# A nanobody against an Anaerolineae SH3 domain-containing protein

The binder covers a patch of short strands and loops where charged side chains lie among aliphatic and aromatic ones. This surface belongs to an SH3 domain-containing protein from unclassified Anaerolineae, and the sequence may be just one domain of it.

Target: MSRTSSTPQVEITPTSTMGPELPPSPTPPELPEQDFDHGQLVTVFGTGGDGLRLRNAPDLDAAIGFLGLENEVFRVIDGPIDSDGYIWWYLVNPYEGSKSGWAVANYLRSADAP

Starting nanobody: EVQLVESGGGLVQPGGSLRLSCAASGFTFSSYDMAWFRQAPGKEREFVAESKASGKTNYGASVVGRFTMSRDDSKNTVYLQMNSLRAEDTAVYYCAAASPRRKVLGFEYWGQGTLVTVSS

The two are predicted to dock like this:
């Protein structure tokens, strides 16, 4: 009943950490990070190299604004929005503002500065 | 084996038109999202157009109103009609395909690209 990078274990991530917020669900599969702070950095992760569609609206039919690559870094600007069975966050590349869009949380994780 | 083969690129004058084709094989074409991307020298890959399996077509902001994407499921082919071409449209154009399971991820399959050069 724990989450790590690809498992249900909640450890170093900002999502549902062991602090005052505990998930109520019985032993669900490990979920990726889905709880981010506005202004925080995230990376695209777990896409298998195919990247992640960033869309002009938080829904599956919206136009692709940008295709984010594996390990590409974005800043969280807005969200979360629950739509089409996903949690969406609005992301903007910190170096180039035109690289932006709504992306699902499933393929995002906190960017580390180790 | 999945294959995407683009054709129709070439040299064209500003204001001219070209039609690109992408012939696909090795998957159930009608169920896949198909897309065009482009990459100019020294620039990052840019979304151009998407034809979703559902029938919806989406365009990048830089090409909307000038480019038209279509698909012909009977020929396993997508097309990109490019009108009112500008120098900044010069790029290698890539066809891409994503399976119906890939609603949020990028595209699984990519062609080798076809070069479009817009120059006087």

Numbering runs sequentially along each chain and follows no antibody scheme. Every structure and binding outcome here is a computer prediction, and none has been measured.

At the start, the binder's CDR3 loop lies along target Gly51 to Arg55, its CDR2 meets target Leu60 to Ile64, and its framework touches target Ile64, Leu67 and Lys99. Mutations always refer to the binder. Each mutant is built on the best design so far, initially the starting nanobody.

## Where CDR2 and CDR3 meet the target

N58L+G106T is a predicted step back from the starting design. In CDR2, leucine lies against target Asp61, Ala62 and Ala63 but cannot replace asparagine's hydrogen bond to the Asp61 backbone. In CDR3, threonine keeps glycine's backbone bond to target Gly51 while adding bulk beside Asp50. The binder shifts, and either mutation could be responsible.

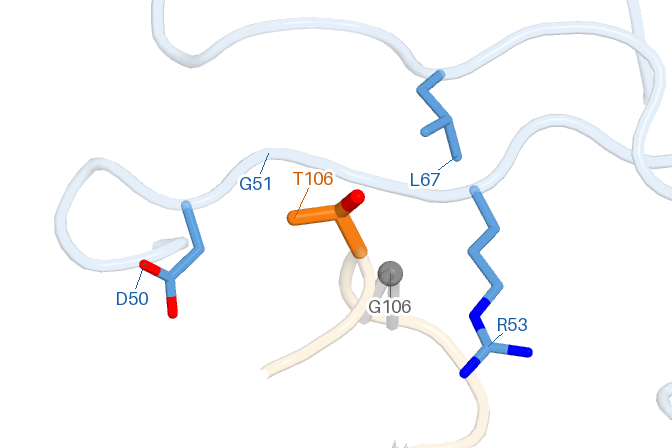
G106T near target Asp50, Gly51, Arg53 and Leu67, with the old binder overlaid on the new pose (old side chain gray, new orange, target blue). Here and below, any dashes link polar atoms that lie close in one sampled model; some don't hold up in repeat predictions, and the text doesn't count them.

Predicted binding by the K52T+F107H mutant resembles that of the best design so far. Threonine gives up the CDR2 lysine's contacts with target Leu60 and Asp61, and histidine only grazes Arg53 and Ile64, where the CDR3 phenylalanine rested. The binder moves and loses salt bridges to Arg53. Removing a positive charge near target Arg53 and Arg55 may offset these losses.

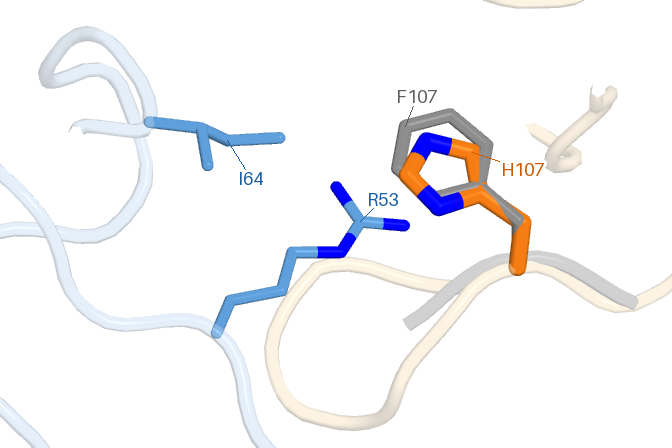
F107H beside target Arg53 and Ile64, with the old binder overlaid.

With G106T alone, the target is expected to be bound less well than by the best design so far. The backbone bond to target Gly51 survives, but threonine now presses against Asp50, Gly51 and Leu67, and binder Lys103 loses its backbone bond to target Arg55. The loop probably needs glycine's small size or flexibility here.

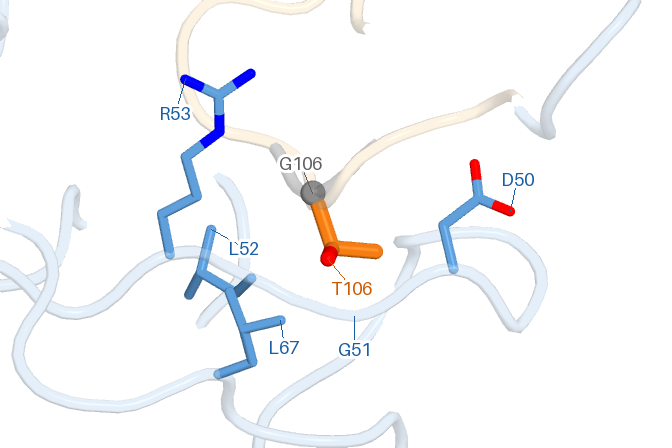
G106T among target Asp50, Gly51, Leu52, Arg53 and Leu67, with the old binder overlaid.

## CDR3 and the neighboring CDR2 edge

K103I+E108K scores better than the starting design and becomes the best design so far. Isoleucine keeps lysine's contact with target Leu60, though the backbone bond to Arg55 goes. Binder Lys108 settles against target Asp50, which glutamate only brushed. Asp50 gains a backbone bond to binder Phe107 and loses its salt bridge to binder Arg102. Both mutations plausibly improve the charge match, taking a positive charge away from the arginines and putting one near the aspartate.

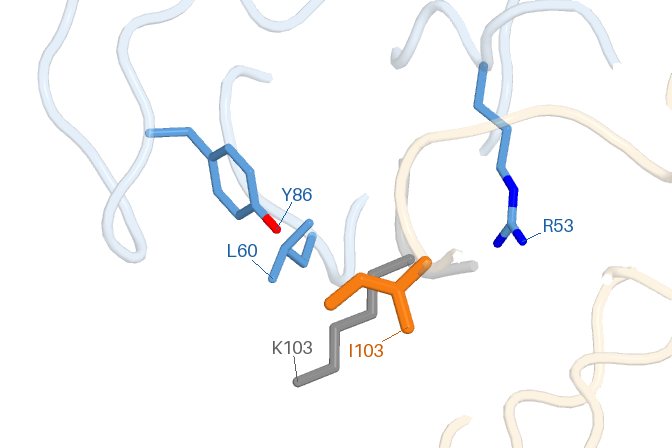
K103I beside target Arg53, Leu60 and Tyr86.

L105E+G106K produces far looser predicted binding than the best design so far. Binder Leu105 normally rests on target Thr47 and Tyr107, with its backbone bonded to Arg53. Charges replacing this leucine and the adjacent glycine are probably hard to bury, although the mutant has no reliable pose to inspect.

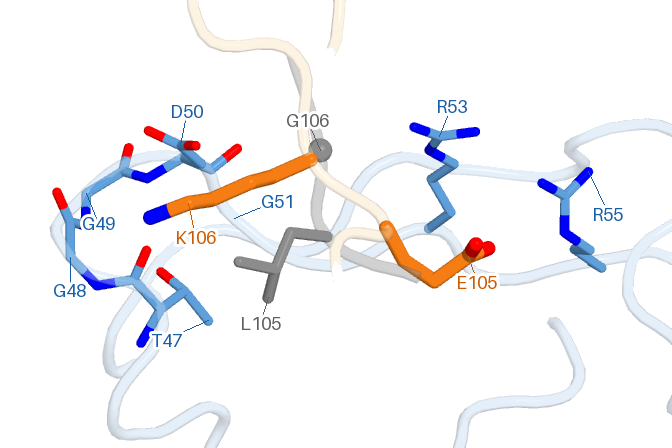
L105E+G106K laid onto the earlier pose, near target Thr47 to Gly51, Arg53 and Arg55.

N58R+Y59D is a large predicted regression from the best design so far. Arginine still touches target Ala63 but lacks asparagine's bond to the Asp61 backbone, while aspartate loses tyrosine's faint contact with Ala63. Farther off, binder Glu50 loses a salt bridge to target Arg55. The short asparagine may suit this edge better, but the two mutations cannot be separated.

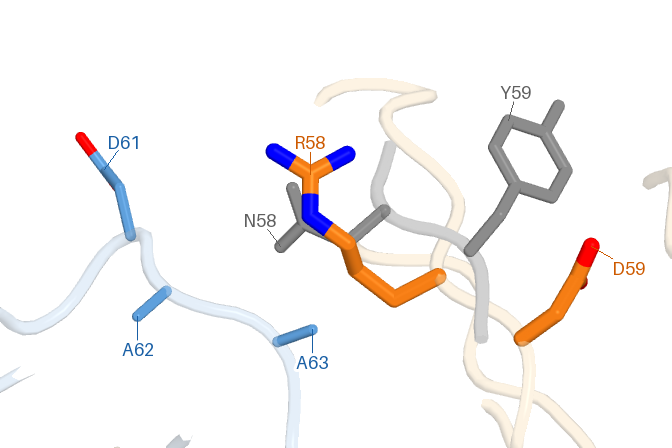
N58R+Y59D beside target Asp61, Ala62 and Ala63.

Modelled binding by the I103G+K108E mutant trails that of the best design so far. Glycine regains the backbone bond to target Arg55 but has no side chain to lay on Leu60. The restored glutamate hardly reaches target Asp50, whose backbone bond to binder Phe107 disappears as its salt bridge to binder Arg102 returns. This supports the earlier pair without showing which member matters more.

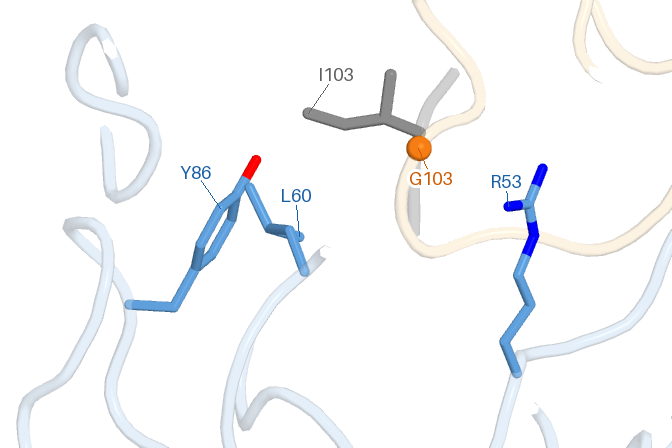
I103G beside target Arg53, Leu60 and Tyr86.

After S99E, the target is predicted to be held more weakly than by the best design so far. The CDR3 serine hydrogen-bonds to target Asp50, whereas glutamate finds no lasting partner, and binder Phe107 also loses its bond to Asp50. A longer, negative side chain is probably a poor neighbor for that aspartate.

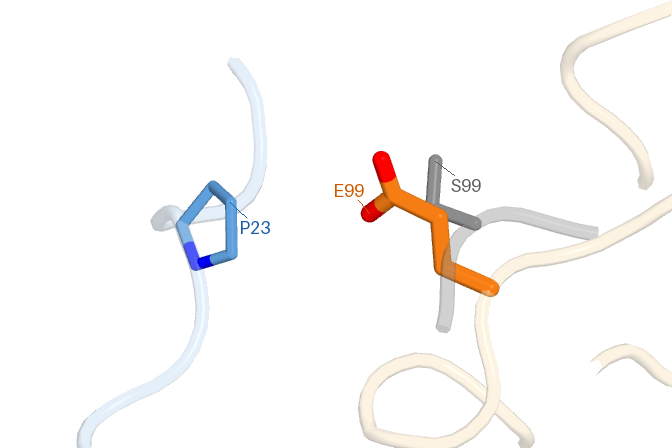
S99E near target Pro23, with the old binder overlaid.

## Around target Arg55 and Leu60

K52Y improves predicted binding and is carried forward in the best design so far. Tyrosine keeps lysine's hydrogen bond to the backbone of target Leu60 and adds one to Arg55. Arg55 also bonds to the backbone of binder Ile103, while losing its salt bridge to binder Glu50. The likely advantage is that tyrosine reaches useful partners without bringing a positive charge close to the target's arginines.

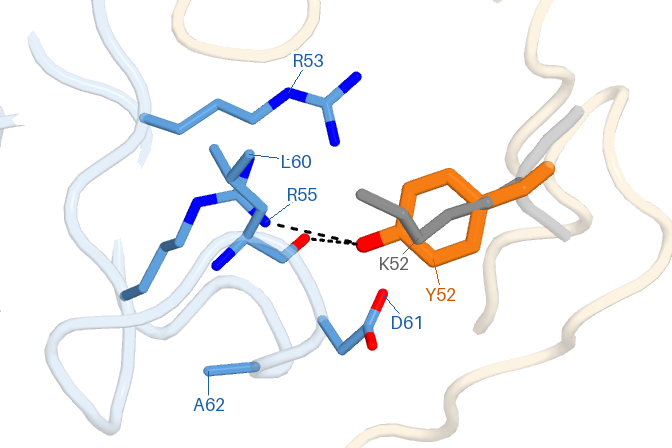
K52Y among target Arg53, Arg55, Leu60, Asp61 and Ala62.

V104S gives looser computed binding than the best design so far. The binder's valine nestles against target Tyr86, Val104 and Tyr107. Serine keeps the backbone bond to Arg53 and adds a bond to Arg55, but leaves both tyrosines. The binder shifts, and its Ile103 loses its hold on target Arg53, Arg55 and Leu60. In this design, the new polar contact apparently cannot make up for those losses.

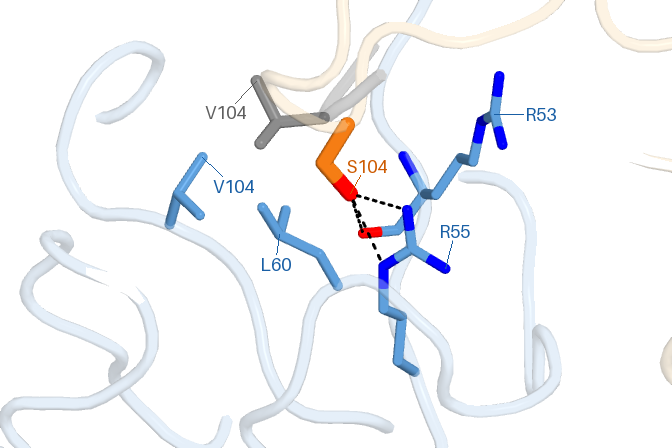
V104S near target Arg53, Arg55, Leu60 and Val104, with the old binder overlaid.

Y52E is a predicted setback against the best design so far. Glutamate might seem a natural partner for the target's arginines, yet it makes no stable contact. Tyrosine's bonds to target Arg55 and Leu60 vanish, and the binder moves. Like threonine earlier, glutamate fails to engage, suggesting that reach and geometry matter here beyond charge.

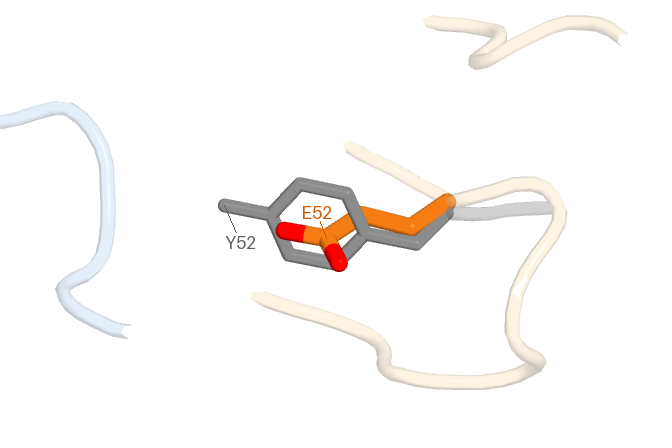
Y52E with the old binder overlaid and no target residue close enough to draw.

## CDR1 and the length of CDR3

Predicted binding by the D33S+P100V mutant surpasses that of the best design so far, and both mutations are kept. In CDR1, serine gives up aspartate's salt bridge to target Arg53 and gains no regular partner. In CDR3, valine just brushes target Glu21, where proline had no consistent contact. The binder shifts and its Ile103 leaves target Leu60. These contacts do not explain the gain, though replacing proline may let the loop settle differently.

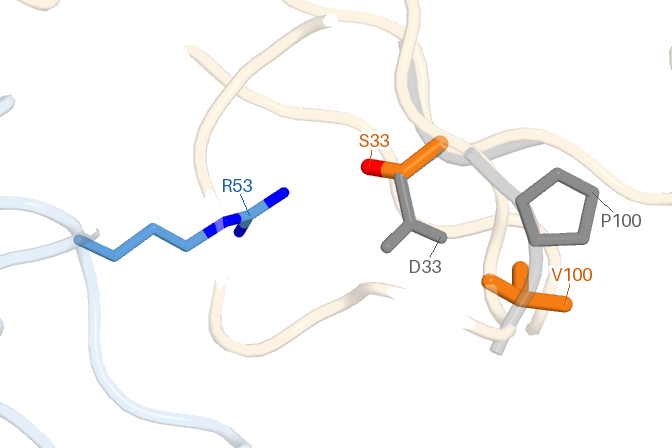
D33S+P100V near target Arg53, with the old binder overlaid.

Following S33N+V104S, the target is expected to be bound about as well as by the best design so far. Neither serine nor asparagine at binder position 33 engages the target. Binder Ser104 retains the backbone bond to Arg53 but loses valine's hydrophobic contacts, while binder Ile103 returns to target Leu60 in a shifted pose. Since V104S was costly earlier, its effect seems to depend on the surrounding sequence.

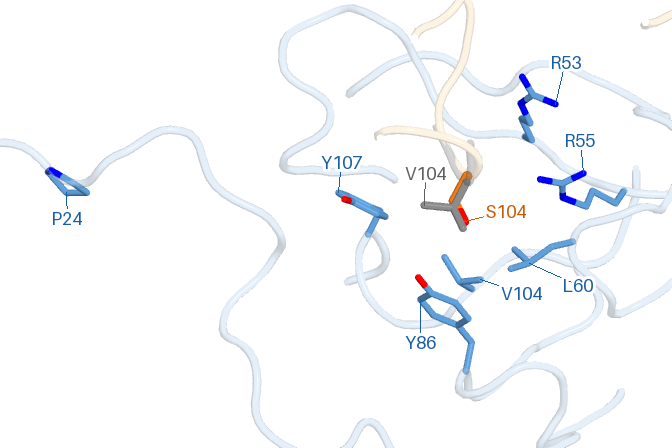
V104S near target Pro24, Arg53, Arg55, Leu60, Tyr86, Val104 and Tyr107.

I103E+G106H scores far below the best design so far, and no dependable pose emerges. Binder Ile103 had lain against target Arg53, with backbone bonds to Arg53 and Arg55, and binder Gly106 had paired with target Gly51. A bulky histidine replacing that glycine is a plausible culprit, given the threonine result, but glutamate may contribute.

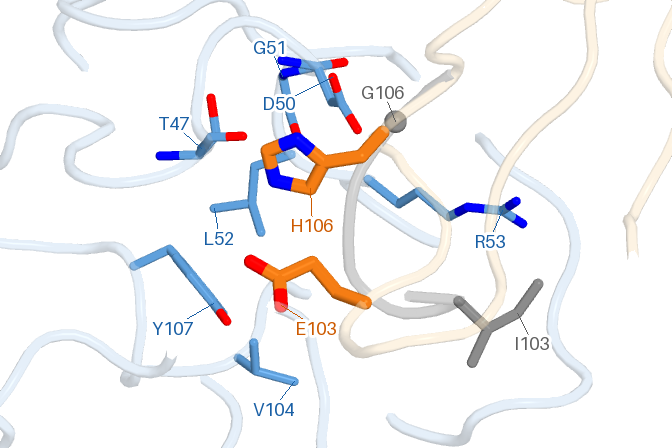
I103E+G106H laid onto the earlier pose, near target Thr47, Asp50 to Arg53, Val104 and Tyr107.

S31D yields predicted binding equivalent to that of the best design so far. Neither side chain at this CDR1 position stays in touch with the target, which probably explains the tolerance. The pose moves and binder Arg102 no longer leans on target Ser25, with no evident cost.

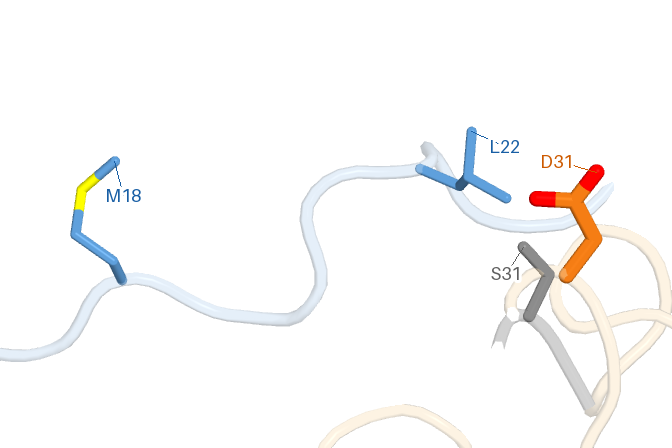
S31D near target Met18 and Leu22.

## From target Thr47 across to Leu67

R102F+L105V is a predicted decline from the best design so far. Binder Arg102 hydrogen-bonds to target Ser25 and the Thr47 backbone, and forms a salt bridge with Asp50. Phenylalanine can do none of this and lies against target Glu11 in a shifted pose. Valine preserves leucine's contacts with target Thr47, Tyr107 and Arg53, so losing arginine is the likelier cause.

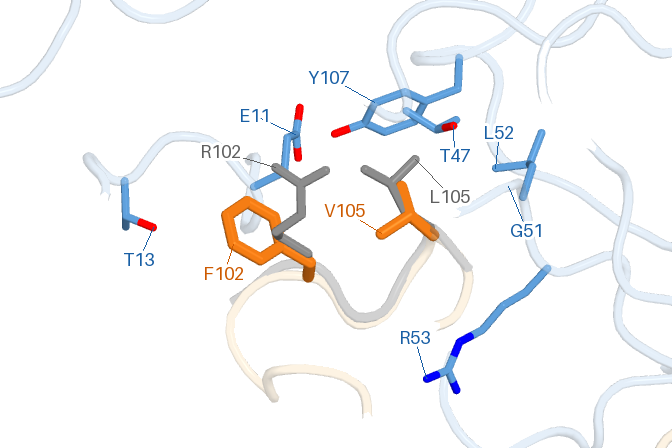
R102F+L105V near target Glu11, Thr13, Thr47, Gly51 to Arg53 and Tyr107.

Computed binding by the K56G+G106R mutant falls far short of the best design so far, with no trustworthy pose. Glycine removes the CDR2 side chain that rested on target Asp61, and arginine puts a long, charged group where the binder backbone meets target Gly51. Crowding at binder position 106 would fit the earlier mutants, although K56G is not tested alone.

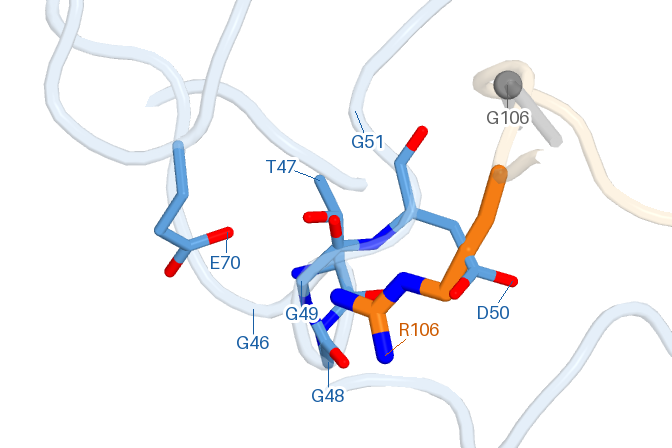
G106R laid onto the earlier pose, near target Gly46 to Gly51 and Glu70.

With N58G+F107Q, the target is predicted to be bound far less well than by the best design so far. Glycine removes the side chain that met target Asp61 and Ala63, and glutamine replaces the ring that covered Arg53 and Ile64. The pose is too uncertain to interpret, but weakening both sites at once may be too much.

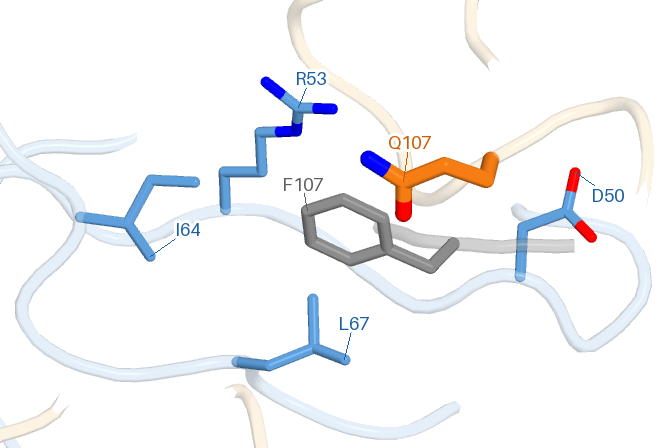
F107Q near target Asp50, Arg53, Ile64 and Leu67.

A98S+F107L scores about level with the best design so far. Serine, like alanine, only skims target Arg53. Leucine leans on target Leu67 in a shifted pose, giving up phenylalanine's contacts with Arg53 and Ile64 and its backbone bond to Asp50. Together with the histidine mutant, this suggests that binder position 107 has some latitude.

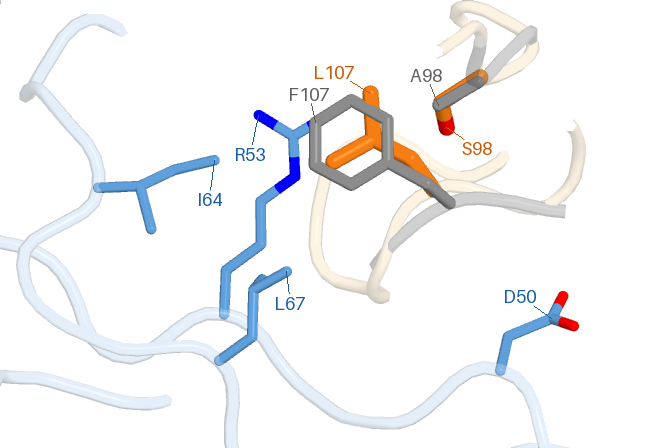
A98S+F107L near target Asp50, Arg53, Ile64 and Leu67.

## The whole interface

The best design overall carries D33S+K52Y+P100V+K103I+E108K. It is predicted to bind far better than the starting nanobody, with a confidently modelled interface.

Final nanobody: EVQLVESGGGLVQPGGSLRLSCAASGFTFSSYSMAWFRQAPGKEREFVAESYASGKTNYGASVVGRFTMSRDDSKNTVYLQMNSLRAEDTAVYYCAAASVRRIVLGFKYWGQGTLVTVSS

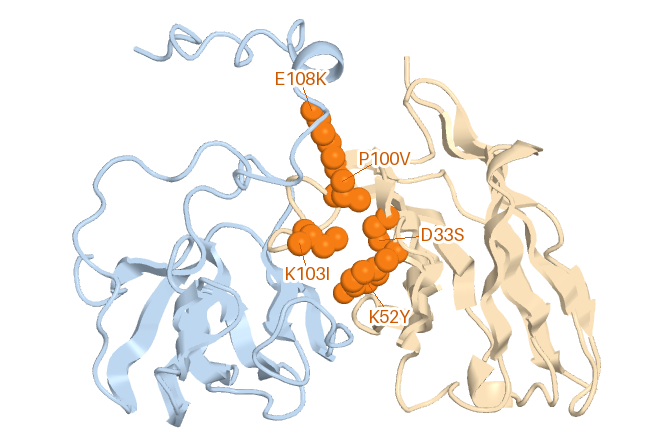
The final complex, with the target pale blue, the binder pale orange and side chains that differ from the start as orange spheres.

The predictions favor a CDR3 whose backbone pairs with target Asp50, Gly51, Arg53 and Arg55. Glycine at binder position 106 is the clearest preference, since every mutant replacing it fares worse. Around it, the favored arrangement is hydrophobic: isoleucine at 103, valine at 104 facing target Tyr86 and Tyr107, leucine at 105, and phenylalanine at 107 over target Ile64. Positions 104 and 107 accept alternatives in some combinations.

Near target Asp50, the predictions favor binder Arg102 and Lys108, though neither is tested alone. In CDR2 they favor tyrosine at 52, reaching target Arg55 and Leu60, and probably asparagine at 58 for the Asp61 backbone. Binder Glu50 pairs with target Arg53, and the framework contacts with Ile64, Leu67 and Lys99 persist, but none of these is probed by mutation. Serine at 33 and valine at 100 are favored as a pair, for reasons that remain unclear.

The changes to avoid, on these predictions, are any side chain at binder position 106, glutamate at 52 or 99, and probably charges in the hydrophobic stretch from 103 to 105.